A nanobody against a bacterial 3-hydroxylacyl-ACP dehydratase

A histidine sat in a loop of our target, a 3-hydroxylacyl-ACP dehydratase from Pseudomonadota, flanked at the binding site by helices and a largely hydrophobic strand. Every structure and outcome here came from computation, and no affinity was measured.

The target sequence: MSATIDHARIAALIPHAGTMCLLDSVLHWDGTGIRCSARNHHDPANPLRGPQGLGMLAGIEYCAQAMAVHGALLAEAVGERLAPGYLAAVRGVRLQGERLDTVPGPLLAEARRLMGQGGLLMYEVTLYDGDERLLLEGRITVAERGGETA

The starting nanobody: QVQLQESGGGLVQAGGSLRVSCAASGRTVSTLNMAWFRQAPGKEREFLAAMGYDGSILYGDSVRGRFTISRDYAKNSVDLQLDGLRPEDTAVYYCAANAMLRIVVLPELYGYWGQGTQVTVSS

Numbering ran sequentially along each chain, without an antibody scheme. That histidine was the target's H16, and the strand included G85 to R91. The nanobody met the site mainly through CDR3, with help from CDR1 and CDR2. Each candidate was made from the best design so far, which I will call the baseline.

We began with Y53W in the binder's CDR2. The tyrosine lay against target H16 and hydrogen-bonded to it and to the P15 backbone. The new interface was predicted to bind better, and this became the baseline. Tryptophan gave up both hydrogen bonds but kept H16 and reached M20, so the broader nonpolar ring probably repaid the loss.

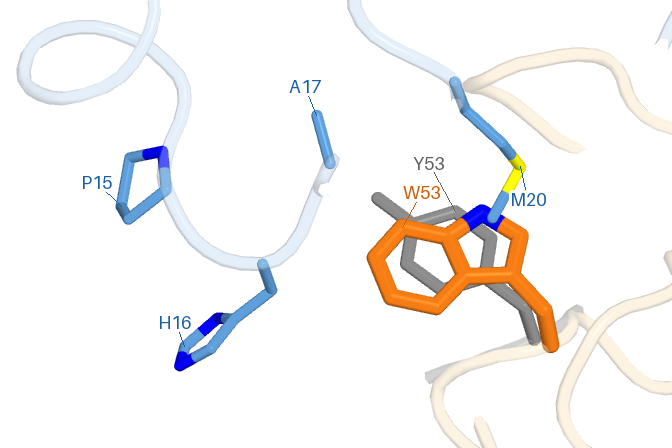
Y53W beside target P15, H16 and M20, with the old side chain gray, the new one orange and the target's residues blue. Only one of the repeated predictions is pictured each time, with dashes for its possible hydrogen bonds; the text goes by what most predictions agree on, which may be fewer bonds.

Next came R102V/V105M in CDR3. The arginine touched target A68, G85, Y86, L87 and V142, while the valine met Y86 and A88 and shared a backbone hydrogen bond with L87. The computed verdict was a large loss. No reliable binding arrangement emerged, and this pair alone could not assign the blame.

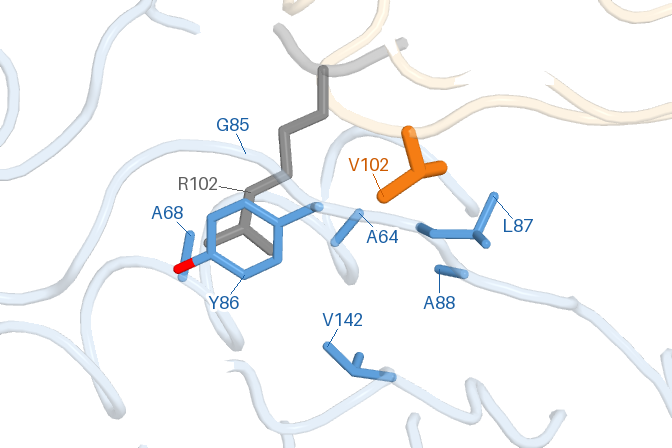
R102V near target A68, Y86, L87 and V142.

In R27I/W53Y, the CDR1 arginine had been hydrogen-bonded to the target's P47 backbone, and the tryptophan had covered H16 and M20. Predicted affinity fell sharply. Isoleucine found no lasting contact, and tyrosine retained only H16. Undoing the tryptophan presumably contributed, though the share of each substitution remained unknown.

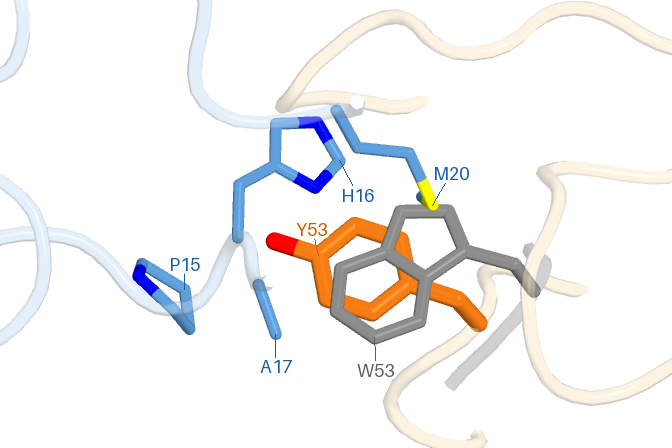
W53Y near target H16 and M20.

R102V was then tried alone, replacing the arginine that spanned target A68, G85 to L87, and V142. Of the two designs, the baseline was by far the better predicted binder. The model again could not place the nanobody with confidence, so this substitution sufficed without V105M. A short, branched valine probably could not bridge helix and strand.

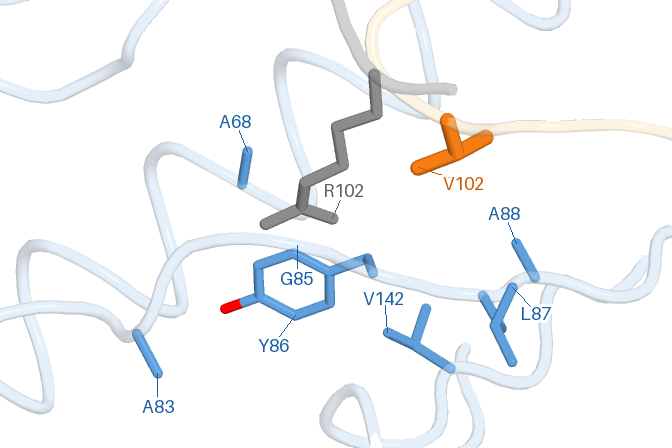
R102V among target A68, G85, Y86, L87 and V142.

W53Y/M100G replaced the tryptophan over target H16 and M20, and a CDR3 methionine resting on target E61. This candidate was predicted to bind far worse, with no dependable pose. Glycine removes side-chain packing and may have loosened the loop, but its effect was not separated from the return to tyrosine.

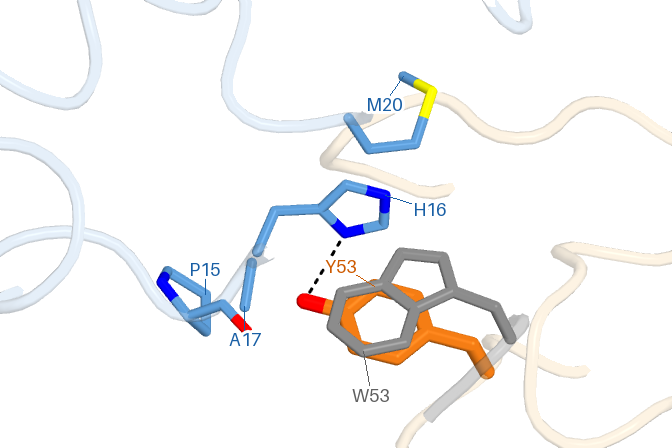
W53Y beside target P15, H16 and M20.

L58M changed a CDR2 leucine that leaned on target Y86. The predicted verdict was a loss. Methionine still touched Y86, so the contacts did not explain the result, although its greater flexibility might have carried a cost.

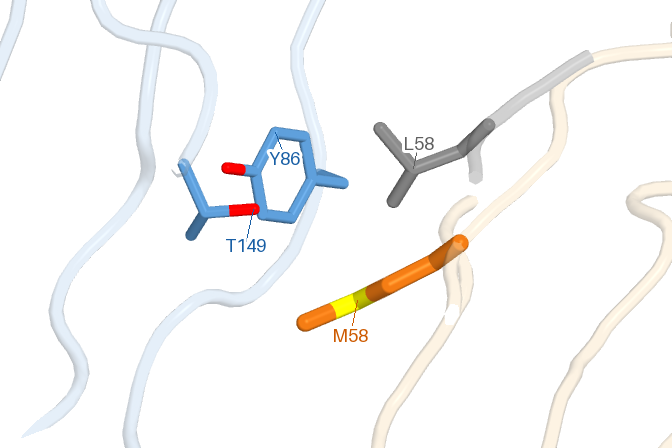
L58M near target Y86 and T149.

G55P altered a CDR2 glycine that had no stable contact with the target. Expected affinity fell. Proline only grazed target T149, and the binder's R102 lost its contact with V142. The rigid ring may have reshaped CDR2 and shifted how the nanobody sat.

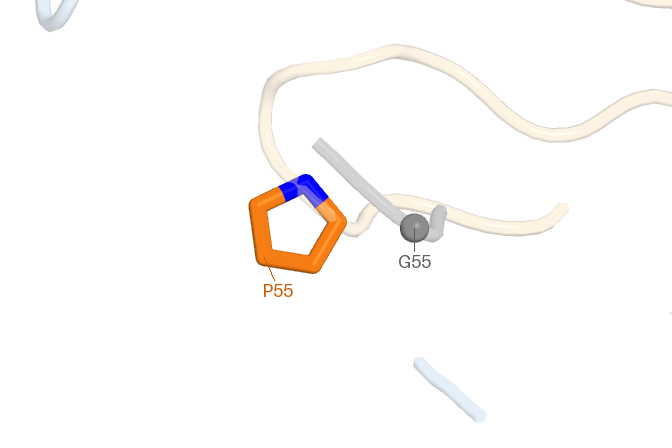
G55P, with no target residue close enough to be drawn.

L106I/L109M changed two CDR3 leucines, the first against target A89 and V90, the second against L57 and I60. Here the candidate was the better predicted binder, and both substitutions entered the baseline. Isoleucine added A88 to its contacts, while methionine kept L57 and I60. A closer fit to this nonpolar patch seemed likely, but neither substitution could be credited alone.

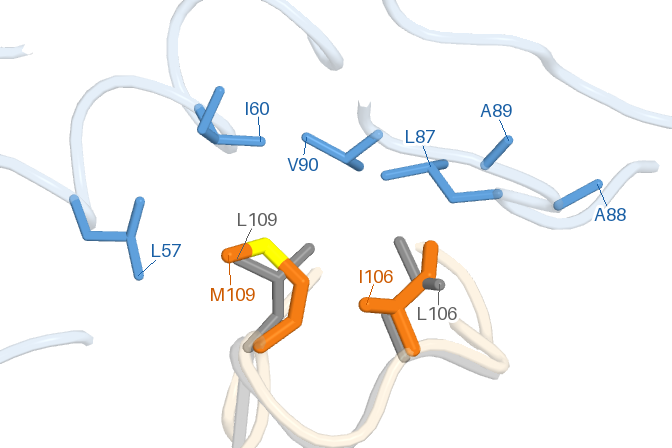
L106I/L109M against target L57, I60, A88, A89 and V90.

I57L concerned a CDR2 isoleucine that touched target A150 and hydrogen-bonded through its backbone to R145. The candidate was predicted to bind about the same, so isoleucine stayed. Leucine kept A150 but lost the hydrogen bond, suggesting that this bond contributed little.

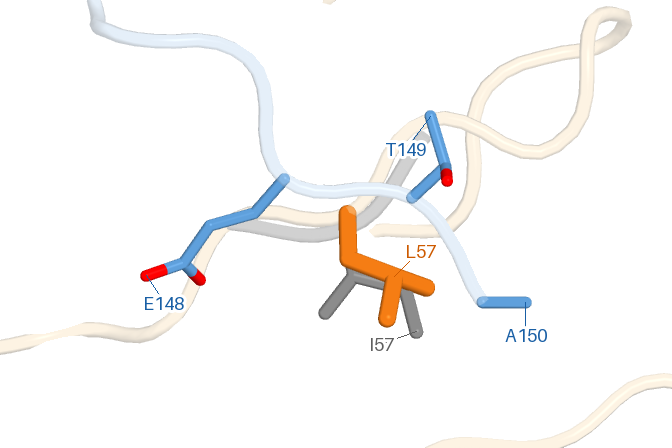
I57L near target E148, T149 and A150.

V104P replaced a CDR3 valine lying against target L87. The computed verdict was neutral, and the baseline stood. Proline only brushed L87, while the binder's R102 lost L87 and its I103 lost Y86. A stiffer loop might have compensated, but the contacts alone did not account for the tie.

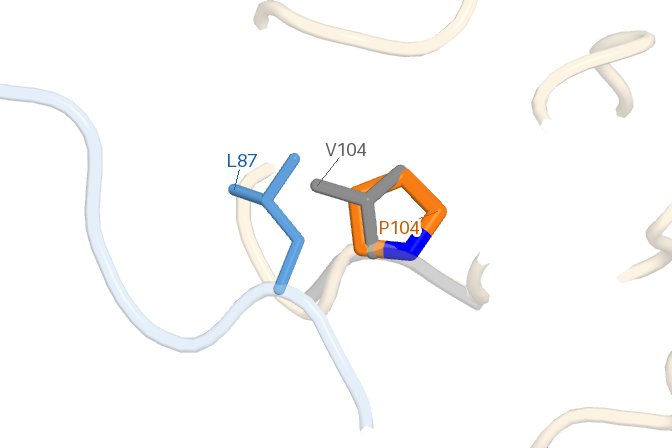
V104P beside target L87.

With I106F, the outgoing isoleucine had covered target A88, A89 and V90. Predicted affinity stayed roughly level, and isoleucine was retained. Phenylalanine kept those neighbors and added L87. There was apparently room for a ring here, without a reward for the extra bulk.

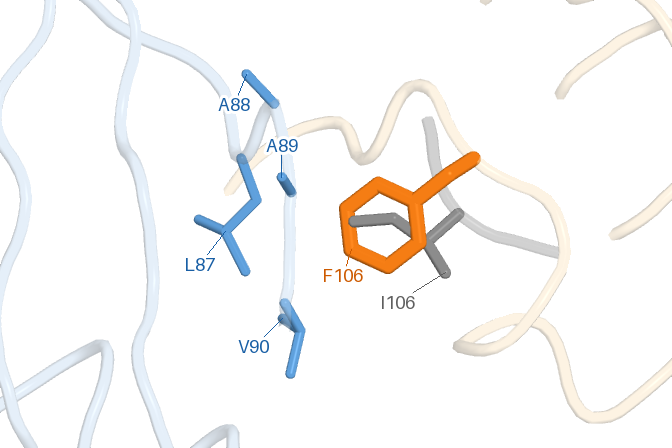
I106F along target L87, A88, A89 and V90.

R102S replaced the CDR3 arginine, which in this baseline touched target A68, G85 and L87. The baseline was much the better predicted binder. Serine made only glancing contact with E61 and L87, and the neighboring binder residue L101 lost target I14. Like valine, serine was probably too short for the space.

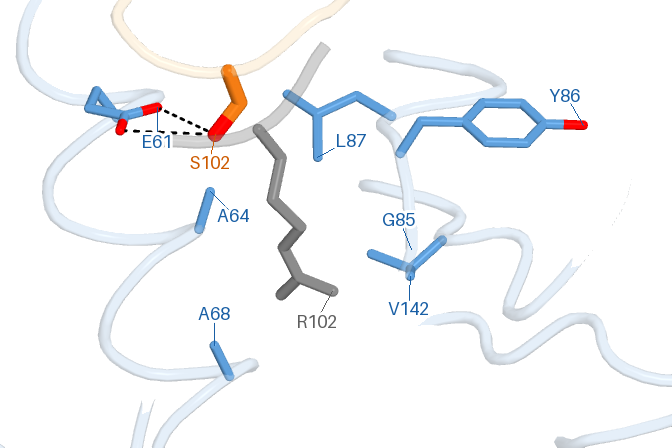
R102S among target E61, A68, G85 and L87.

R27Q exchanged the CDR1 arginine that hydrogen-bonded to the target's P47 backbone. Binding was predicted to be essentially unchanged, and arginine stayed. Glutamine had no persistent contact, so that bond appeared dispensable. Its loss alone was therefore an unlikely explanation for the large drop with R27I/W53Y.

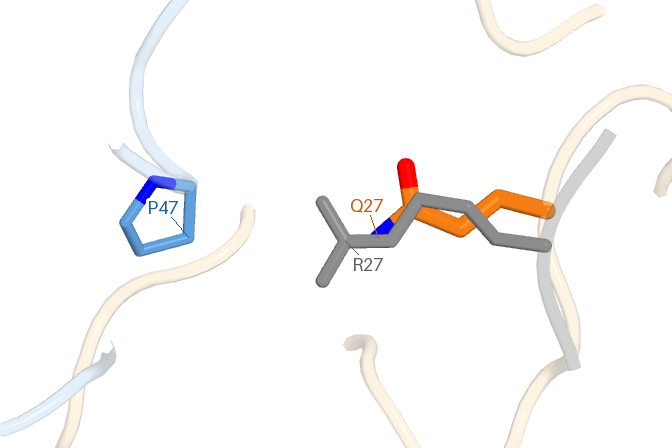
R27Q near target P47.

R102I put isoleucine in place of the arginine against target A68, G85 and L87. The computed verdict was a large loss, and no trustworthy pose was found. Hydrophobicity evidently was not enough. Valine, serine and isoleucine all lack both arginine's reach and its charged tip, so the candidates could not distinguish those explanations.

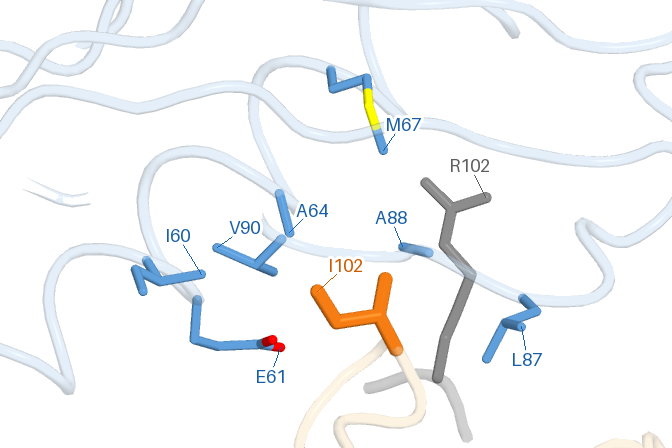
R102I near target I60, E61, A64 and L87.

E108Y changed a CDR3 glutamate that scarcely reached target L57. Predicted affinity rose, and the substitution was kept. Tyrosine settled against V90 and hydrogen-bonded to its backbone. An aromatic ring with a polar tip probably suited this nonpolar surface and its available backbone better than a carboxylate did.

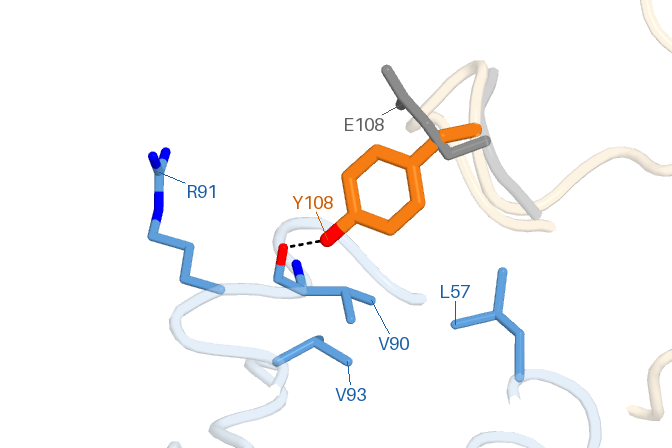
E108Y near target L57, V90, R91 and V93.

That made the best design Y53W/L106I/E108Y/M109-bearing in full, the methionine having come from L109M. It had a confidently modelled interface and was predicted to bind far better than the start.

The final sequence: QVQLQESGGGLVQAGGSLRVSCAASGRTVSTLNMAWFRQAPGKEREFLAAMGWDGSILYGDSVRGRFTISRDYAKNSVDLQLDGLRPEDTAVYYCAANAMLRIVVIPYMYGYWGQGTQVTVSS

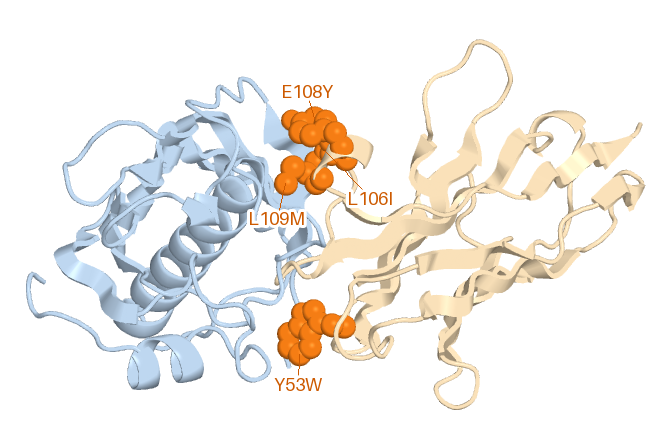
The whole final complex, with the target pale blue, the binder pale orange and the side chains that differ from the start as orange spheres.

So what did the predictions favor against this target? At the center, they favored a CDR3 running along the strand, with binder I103 and V105 making backbone hydrogen bonds to target L87, and R102 reaching across to A68 and V142. Binder L101 rested on target H16 and hydrogen-bonded through its backbone to H16 and E61, with M100 also against E61, although neither binder position was tested alone.

Around that core, the predictions favored tryptophan at binder position 53 to cover target H16 and M20, leucine at 58 against Y86, and tyrosine at 108 for both packing and a hydrogen bond at V90. They also favored the nonpolar pair I106 and M109 over the patch from target A88 to V90, L57 and I60, with phenylalanine about as good at 106. Binder positions 27, 57 and 104 each tolerated the one substitution tried alone there.

Above all, the predictions argued against shortening R102, whether to a polar or a nonpolar side chain, and more moderately against proline at 55 or methionine at 58.